# Tuning a nanobody against a DUF4325 protein

The starting design was a nanobody, a single antibody domain, that met its target with all three of its binding loops: CDR1, CDR2 and CDR3. The target was a DUF4325 domain-containing protein from Methylacidimicrobium, or possibly one domain of it. Every structure and binding effect described here came from computation rather than measurement.

Target sequence: MTHEFFMKELFGCFLADGDQANAFRFNEVEAKTSLGSLIVFDFEGVTNMTESFSNALFGNLAEDHPFDLIDRVRFKNCSPLIRGFLVSAVSHGIERGKRLARSE

Starting nanobody: QVQLVESGGGLVQAGGSLRLSCAVSGRTSSLIIVGWFRQAPGKEREFVAGIWLDVRSTYVADSAKGRFTISRDNAKNSVYLQMDSLKPEDTALYYCAANGGDGSLFSFSPSDFDYWGQGTQVTVSS

The predicted pose of the binder on its target:
Amino acid sequence: MTHEFFMKELFGCFLADGDQANAFRFNEVEAKTSLGSLIVFDFEGVTNMTESFSNALFGNLAEDHPFDLIDRVRFKNCSPLIRGFLVSAVSHGIERGKRLARSE
Amino acid sequence: QVQLVESGGGLVQAGGSLRLSCAVSGRTSSLIIVGWFRQAPGKEREFVAGIWLDVRSTYVADSAKGRFTISRDNAKNSVYLQMDSLKPEDTALYYCAANGGDGSLFSFSPSDFDYWGQGTQVTVSS
């Protein structure tokens, strides 16, 4: 099953609200990936994003569920600026998750 | 519009080391990931190691973890694969590849990479 999230329709052209991103990650994204769904984030029309938003959604997803992100999550229509935020958030999230696993 | 040229392959004894280089040229500003893949005779192309250029985070396949290191030289626009403790099963044609596409920023499947080099042969004798 594939679920597409149209980010502009959900959050507008400027993805800025980290609290909104955190709630969406927990209530919608992780709920669907835990059931084995494929997720597509479509960034058509999105022009900018904050570190707060990108870390709350994509950083935390990468920290807690890195293999789900790699296997089940895809990104469409990202501008170079949006791709930069995504790579930074995901890379730092993966590193945070590795540190937590080592400190058991 | 992106060119990748590998070098550094050769014949080496088991336990030895090699350093592969990938020179990246052309319209490189859109690239997100550069990776190394390898293909042994009769097998499918498999991921070895990758680096996200913007943040210099790296990911190494389990078969190479602890033995291979990927790095980047910003000044020379080159990506390196340092291969230590080589085994005969590492014998393969090694490819440099790059991904700047939208589809799968964090997948290391060969089908998600847009640009490929010609390959450089690594042969590890016992």
């Amino acid at each position: 099953m594939t679920h597409e999230f149209f980010m502009k329709e959900l959050f507008g052209c400027f993805l800025a609200d980290g609290d909104q991103a955190n709630a969406f990650r927990f209530n919608e994204v992780e709920a669907k990936t835990s059931l084995g769904s494929l997720i597509v984030f479509d960034f058509e029309g999105v022009t900018n994003m904050t570190e707060s938003f990108s870390n709350a959604l994509f950083g935390n997803l990468a920290e807690d569920h890195p293999f789900d992100l790699i296997d089940r999550v895809r990104f469409k229509n990202c501008s170079p600026l949006i791709r930069g935020f995504l790579v930074s958030a995901v890379s730092h999230g993966i590193e945070r998750g590795k540190r937590l696993a080592r400190s058991e | 519009q992106v060119q990748l040229v590998e070098s550094g392959g050769g014949l080496v004894q088991a336990g030895g080391s090699l350093r592969l280089s990938c020179a990246v040229s052309g319209r490189t500003s859109s690239l997100i990931i550069v990776g190394w893949f390898r293909q042994a005779p009769g097998k499918e192309r498999e991921f070895v190691a990758g680096i996200w250029l913007d943040v210099r985070s790296t990911y190494v396949a389990d078969s190479a973890k602890g033995r291979f290191t990927i790095s980047r030289d910003n000044a020379k626009n080159s990506v390196y694969l340092q291969m230590d403790s080589l085994k005969p099963e590492d014998t393969a044609l090694y490819y440099c590849a790059a991904n700047g596409g939208d589809g799968s920023l964090f997948s290391f499947s060969p089908s998600d990479f847009d640009y490929w080099g010609q390959g450089t042969q690594v042969t590890v004798s016992s």

Residues are numbered sequentially along each chain, not by an antibody scheme. In CDR3, the nanobody's G103 made a backbone-to-backbone hydrogen bond with F75 on a target strand, while its S104 lay against target R74. Next along the loop, L105 touched target F75, R83 and L86, and F106 spread across target L69, F75, L86, V87 and V90. The other loops leaned on a target helix, with I32 of CDR1 at target R83, W52 of CDR2 at target V87, and V55 of CDR2 at target V87 and S88.

In each round, a script made one or more substitutions in the running best, and the variant was compared with that design.

Round 1. The N99R form of the nanobody was predicted to grip the target more tightly. Neither asparagine nor arginine at this CDR3 position kept a steady contact with the target, but nearby, the nanobody's D102 gained a hydrogen bond to the backbone of target N77. The arginine may therefore have helped indirectly, by changing how the loop sat. N99R was carried forward.

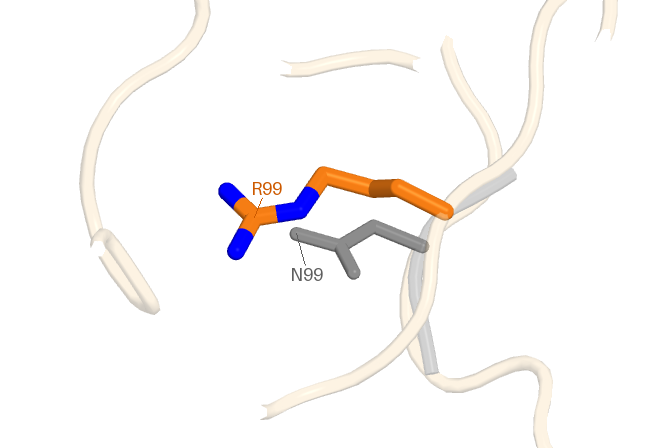
N99R in close-up, with no target residue near enough to draw; in the close-ups, old side chains are gray, new ones orange and target residues blue. Here and below, any dashes link polar atoms that lie close in one sampled model; some don't hold up in repeat predictions, and the text doesn't count them.

Round 2. With F108I engineered into the nanobody, the target was expected to find it a far looser partner. The CDR3 phenylalanine had made no lasting contact with the target, yet with isoleucine there the complex could not be modelled reliably. The contacts did not explain this loss, and the running best stayed as it was.

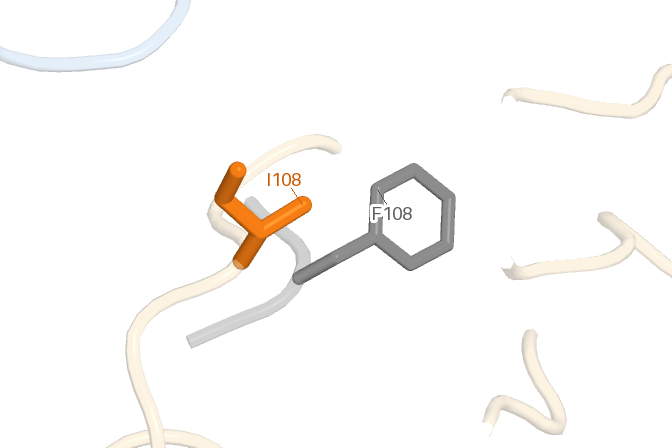
F108I in close-up, with no target residue within drawing range.

Round 3. S104T+F108I+F113Y was expected to strengthen the complex. Within CDR3, threonine at 104 kept serine's contact with target R74, isoleucine at 108 now reached target I70, and position 113 had no steady contact before or after. The neighbors shifted too: nanobody V55 picked up target R83, and nanobody L105 gained target V87 and V90, while nanobody F106 let go of target L69, F75 and V87. Since F108I had done badly alone, its effect evidently depended on its companions, though no single substitution could be given the credit. All three joined the running best.

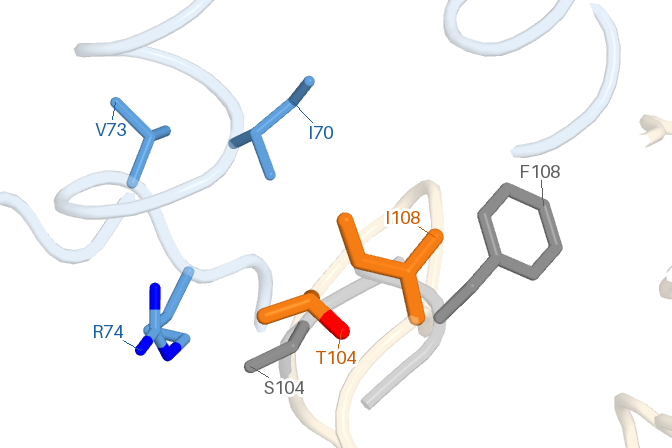
S104T and F108I, shown with target I70, V73 and R74.

Round 4. If I32T+D54T+L105I were made, the prediction ran, binding would be severely compromised. In the running best, I32 rested on target R83, and D54 of CDR2 touched target P80 and formed a salt bridge with that same arginine. Nanobody L105 sat among target F75, L86, V87 and V90. The variant had no dependable binding position. It had lost a negative charge, made one hydrophobic contact more polar and moved the branch point of another, and any of these could have been responsible.

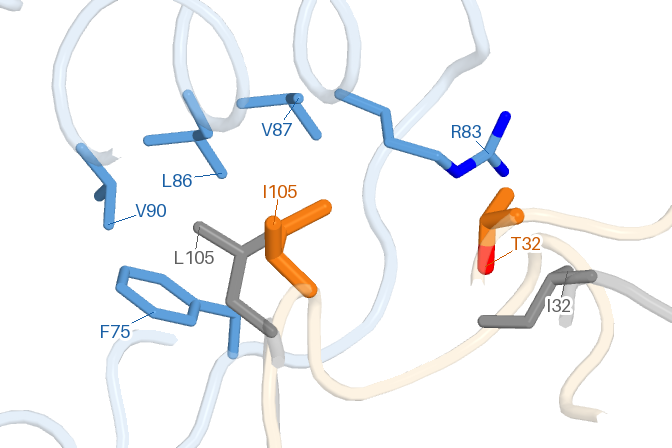
L105I and I32T, shown with target F75, R83, L86, V87 and V90.

Round 5. D54K was expected to weaken binding sharply. The aspartate had sat beside target P80 and paired its negative charge with target R83, whereas the lysine variant could not be placed on the target with confidence. A likely reason is that the salt bridge was gone, with repulsion between two positive side chains perhaps adding to the cost.

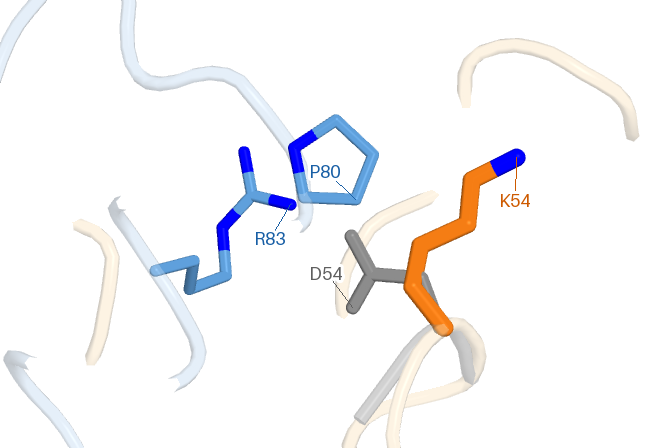
D54K laid onto the earlier design's pose, beside target P80 and R83.

Round 6. For the I32F+D54Y variant, predicted affinity fell far below that of the running best. Both original residues had contacted target R83, with D54 also touching target P80, and no convincing complex emerged once they became aromatic. Tyrosine cannot supply aspartate's charge, and two rings may have crowded the arginine, but the effects could not be separated.

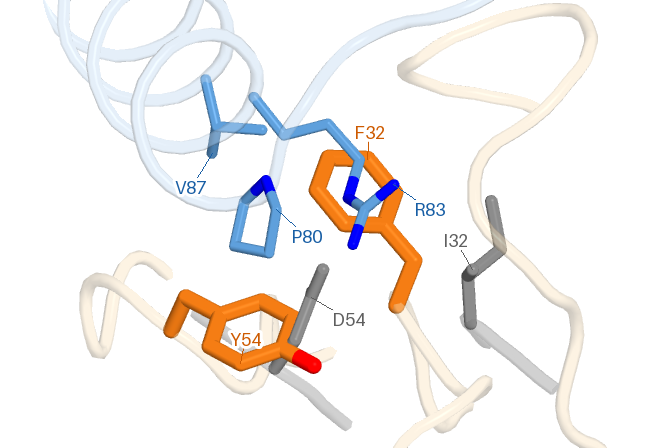
I32F and D54Y, shown with target P80, R83 and V87.

Round 7. The I108E form was computed to hold the target much less tightly. Isoleucine had made a hydrophobic contact with target I70, and with glutamate the binding arrangement became uncertain. A carboxylate is costly to pull out of water, and a nonpolar neighbor offers it nothing in return, which may explain the result. The running best kept I108.

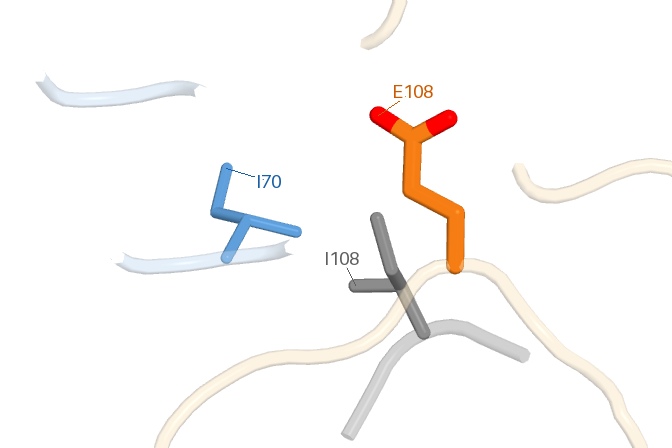
I108E, shown with target I70.

Round 8. With D102G+F106Y built in, the nanobody was predicted to be a much looser partner for the target. D102 had lain against target K76 and hydrogen-bonded to the backbone of target N77, while F106 had covered target V90 and S91. The variant gave no trustworthy structure of the complex. Glycine removes a side chain and loosens the backbone, and tyrosine adds a hydroxyl to a ring on a partly hydrophobic surface, so either could have unsettled CDR3.

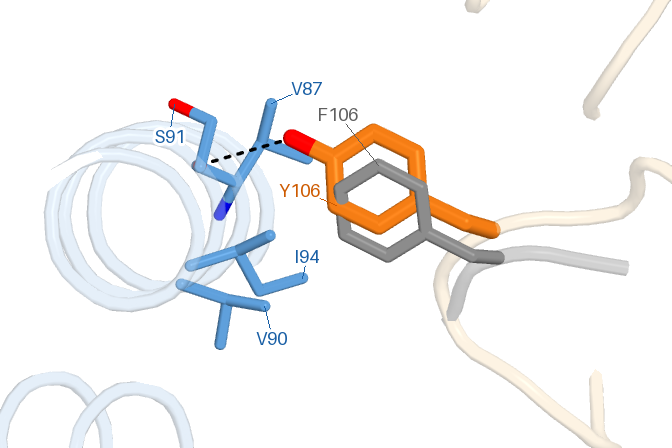
F106Y, shown with target V87, V90, S91 and I94.

Round 9. G103R+L105M+F106V was expected to weaken the complex greatly. These CDR3 residues had supplied the backbone hydrogen bond to target F75 and the packing that ran from that residue across target L86, V87, V90 and S91. No clear binding mode survived their replacement. Arginine may not have fitted where glycine approached the strand, and a flexible methionine beside a small valine may have covered the surface poorly. None of the three was tested alone.

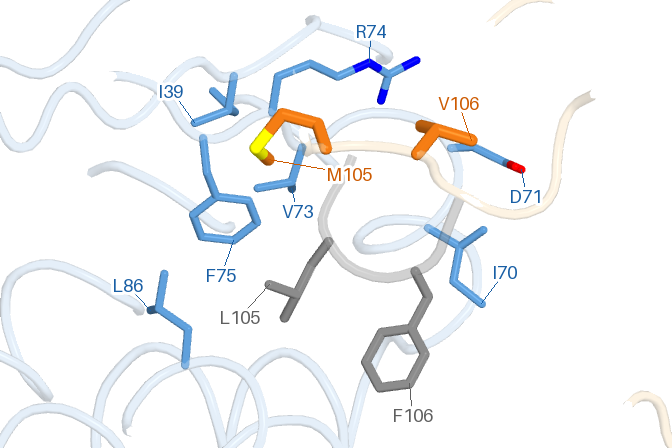
L105M and F106V laid onto the earlier design's pose, with target I39, I70, D71, V73, R74, F75 and L86.

Round 10. If I108W were made, modelled binding would probably be compromised. Tryptophan did not keep isoleucine's contact with target I70, and the interface rearranged. Nanobody Y59 gained a hydrogen bond to target K98, nanobody K65 a salt bridge with target E95, and nanobody L105 a contact with target R83. However, V55 and L105 both lost target V87, and L105 also lost target V90. The new contacts apparently did not repay the lost hydrophobic packing, and the substitution was dropped.

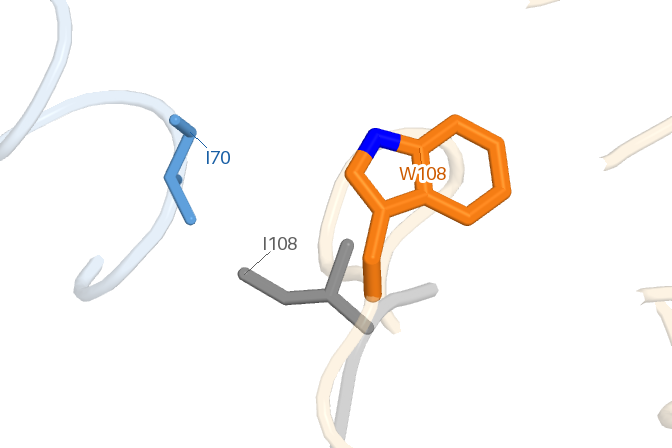
I108W, shown with target I70.

Round 11. I32N+S57L+G103R was expected to weaken binding by a wide margin. Beforehand, I32 had leaned on target R83, S57 of CDR2 had only grazed target V87, and G103 had bonded to the backbone of target F75. Afterward, the nanobody's placement was too uncertain to interpret. G103R had now appeared in two poor variants, which made it a suspect, but changes in all three loops left the cause open.

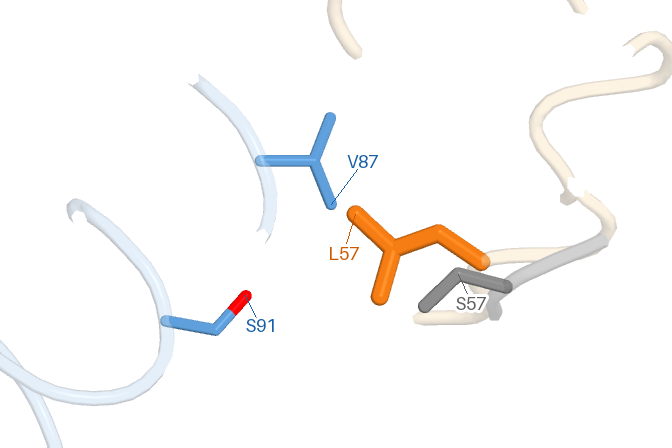
S57L laid onto the earlier design's pose, with target V87 and S91.

Round 12. For the D54E variant, computed affinity dropped steeply relative to the running best. Glutamate keeps the negative charge and adds just one methylene group, yet the fit against target P80 and R83 gave way to an unreliable model. Charge alone was evidently not enough. Together with D54K, this suggested that the salt bridge needed both an acid and aspartate's shorter reach.

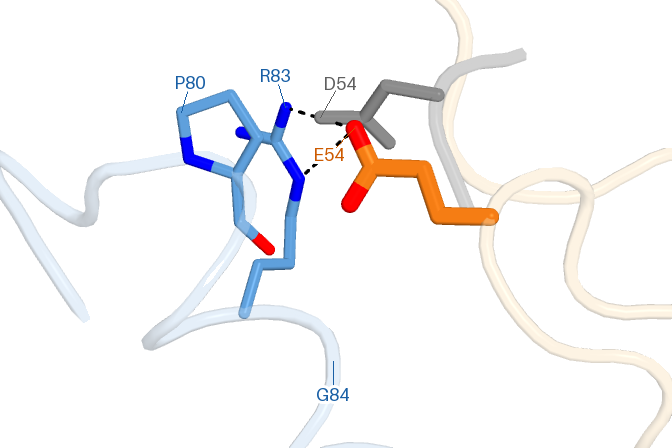
D54E, shown with target P80, R83 and G84.

Round 13. The F106S form was predicted to have a far weaker grip on the target. The phenylalanine ring had rested on target V90 and S91, and the serine variant found no well-defined place to bind. A small polar side chain probably left that part of the helix uncovered. This time position 106 had changed alone, giving direct evidence that it mattered.

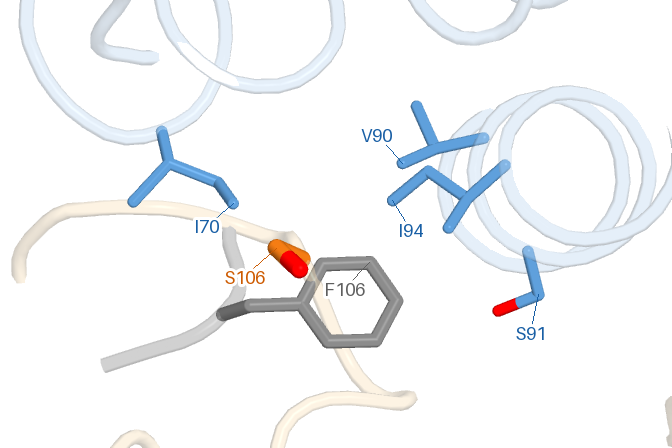
F106S, shown with target I70, V90, S91 and I94.

Round 14. With S57W engineered in, the target was expected to find the nanobody a much looser partner. Serine had only brushed target V87, and with tryptophan the complex could no longer be predicted with any assurance. A light contact need not mean spare room, and the large, rigid ring may have collided with the helix or disturbed CDR2.

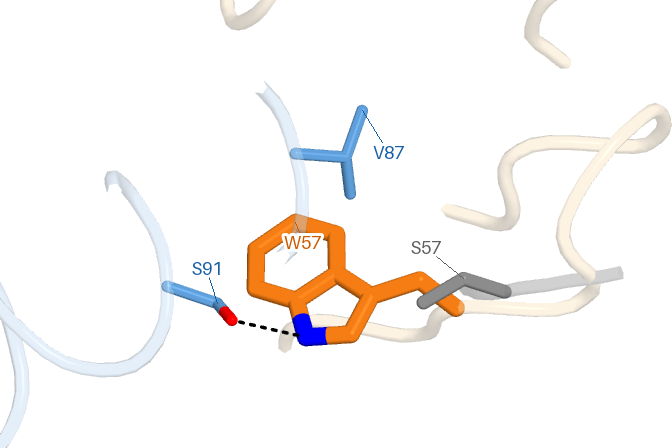
S57W, shown with target V87 and S91.

Round 15. V55R was expected to destabilize the complex severely. Valine had nestled against target R83, G84 and V87, whereas the arginine variant lacked a credible bound structure. Replacing a compact hydrophobic group with a long, positive one plausibly spoiled that close fit and brought like charges together at target R83.

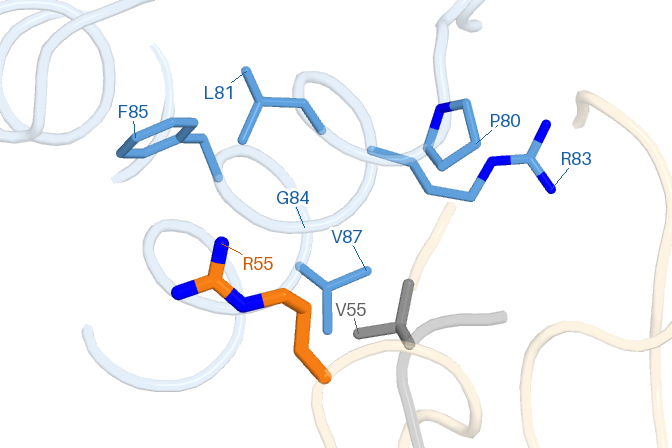
V55R, shown with target P80, L81, R83, G84, F85 and V87.

Round 16. If V55I were made, the prediction was that binding would improve. Isoleucine kept valine's contacts with target R83, G84 and V87 and also reached target P80. Because target G84 has no side chain, the helix probably had room for one more carbon on a residue that, unlike arginine, remained hydrophobic and branched near the backbone. V55I was carried forward.

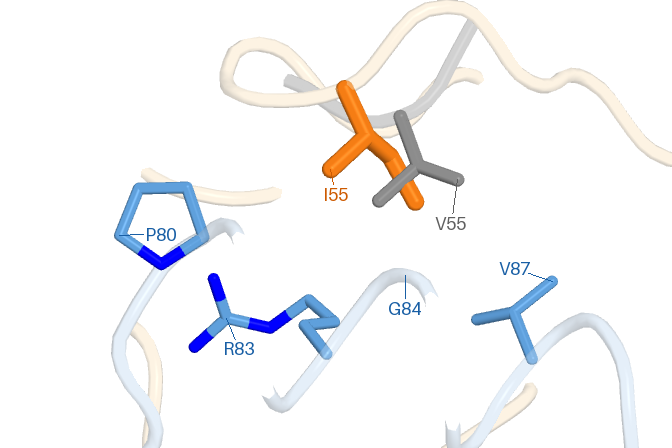
V55I, shown with target P80, R83, G84 and V87.

Round 17. V34M+S57K was expected to improve binding greatly. Position 34 in CDR1 had no steady target contact as either valine or methionine, and lysine at 57 skimmed target V87 just as serine had, so the contacts did not explain the gain. Methionine might have altered the packing beneath the loops, and flexible lysine might have fitted where tryptophan could not, but neither was tested alone. Both were kept.

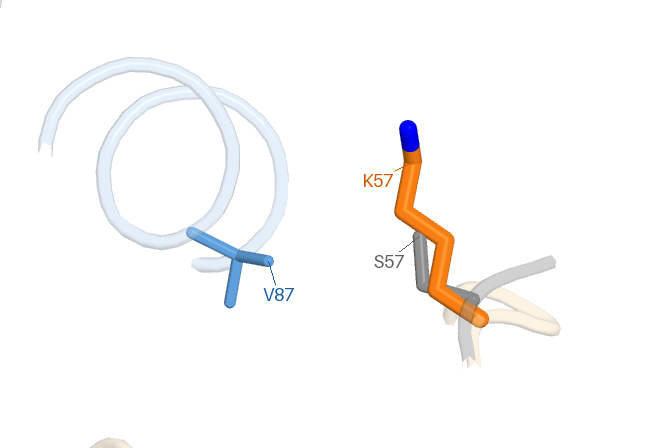
S57K, shown with target V87.

The best design overall carried V34M+V55I+S57K+N99R+S104T+F108I+F113Y. It was predicted to bind far better than the starting nanobody, and its interface was modelled with confidence.

Final nanobody: QVQLVESGGGLVQAGGSLRLSCAVSGRTSSLIIMGWFRQAPGKEREFVAGIWLDIRKTYVADSAKGRFTISRDNAKNSVYLQMDSLKPEDTALYYCAARGGDGTLFSISPSDYDYWGQGTQVTVSS

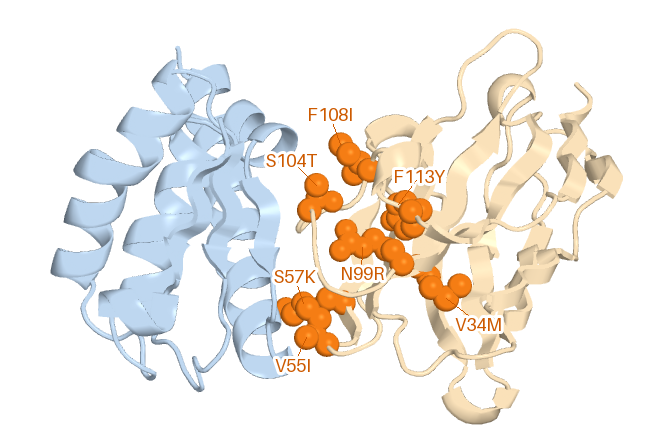
The whole final complex, with the target in pale blue, the nanobody in pale orange and the side chains that differ from the start as orange spheres.

Taken together, the predictions favor a binder that holds both the target's strand around F75 and its helix from P80 to S91. Along the strand, nanobody D102 and G103 supplied hydrogen bonds to the target backbone, with T104 against target R74. Nanobody L105 bridged strand and helix with an aliphatic side chain, F106 laid an aromatic ring on target V90 and S91, and I108 met target I70. The evidence for keeping D102, G103 and L105 is less direct, since they changed only in combinations.

Around target R83, the predictions favor a short acid at nanobody position 54, flanked by hydrophobic I32, W52 and I55. They also favor R99 and the pair M34 and K57 in the nanobody, although these made little or no direct contact.

The changes to avoid in the binder, by the same predictions, are reversing or lengthening the acid at 54, placing arginine at 55 or glutamate at 108, shrinking 106 to a small polar residue, and putting tryptophan at 57 or 108. Context matters as well: isoleucine at 108 was favored only when it arrived with T104 and Y113, so the three are best kept together.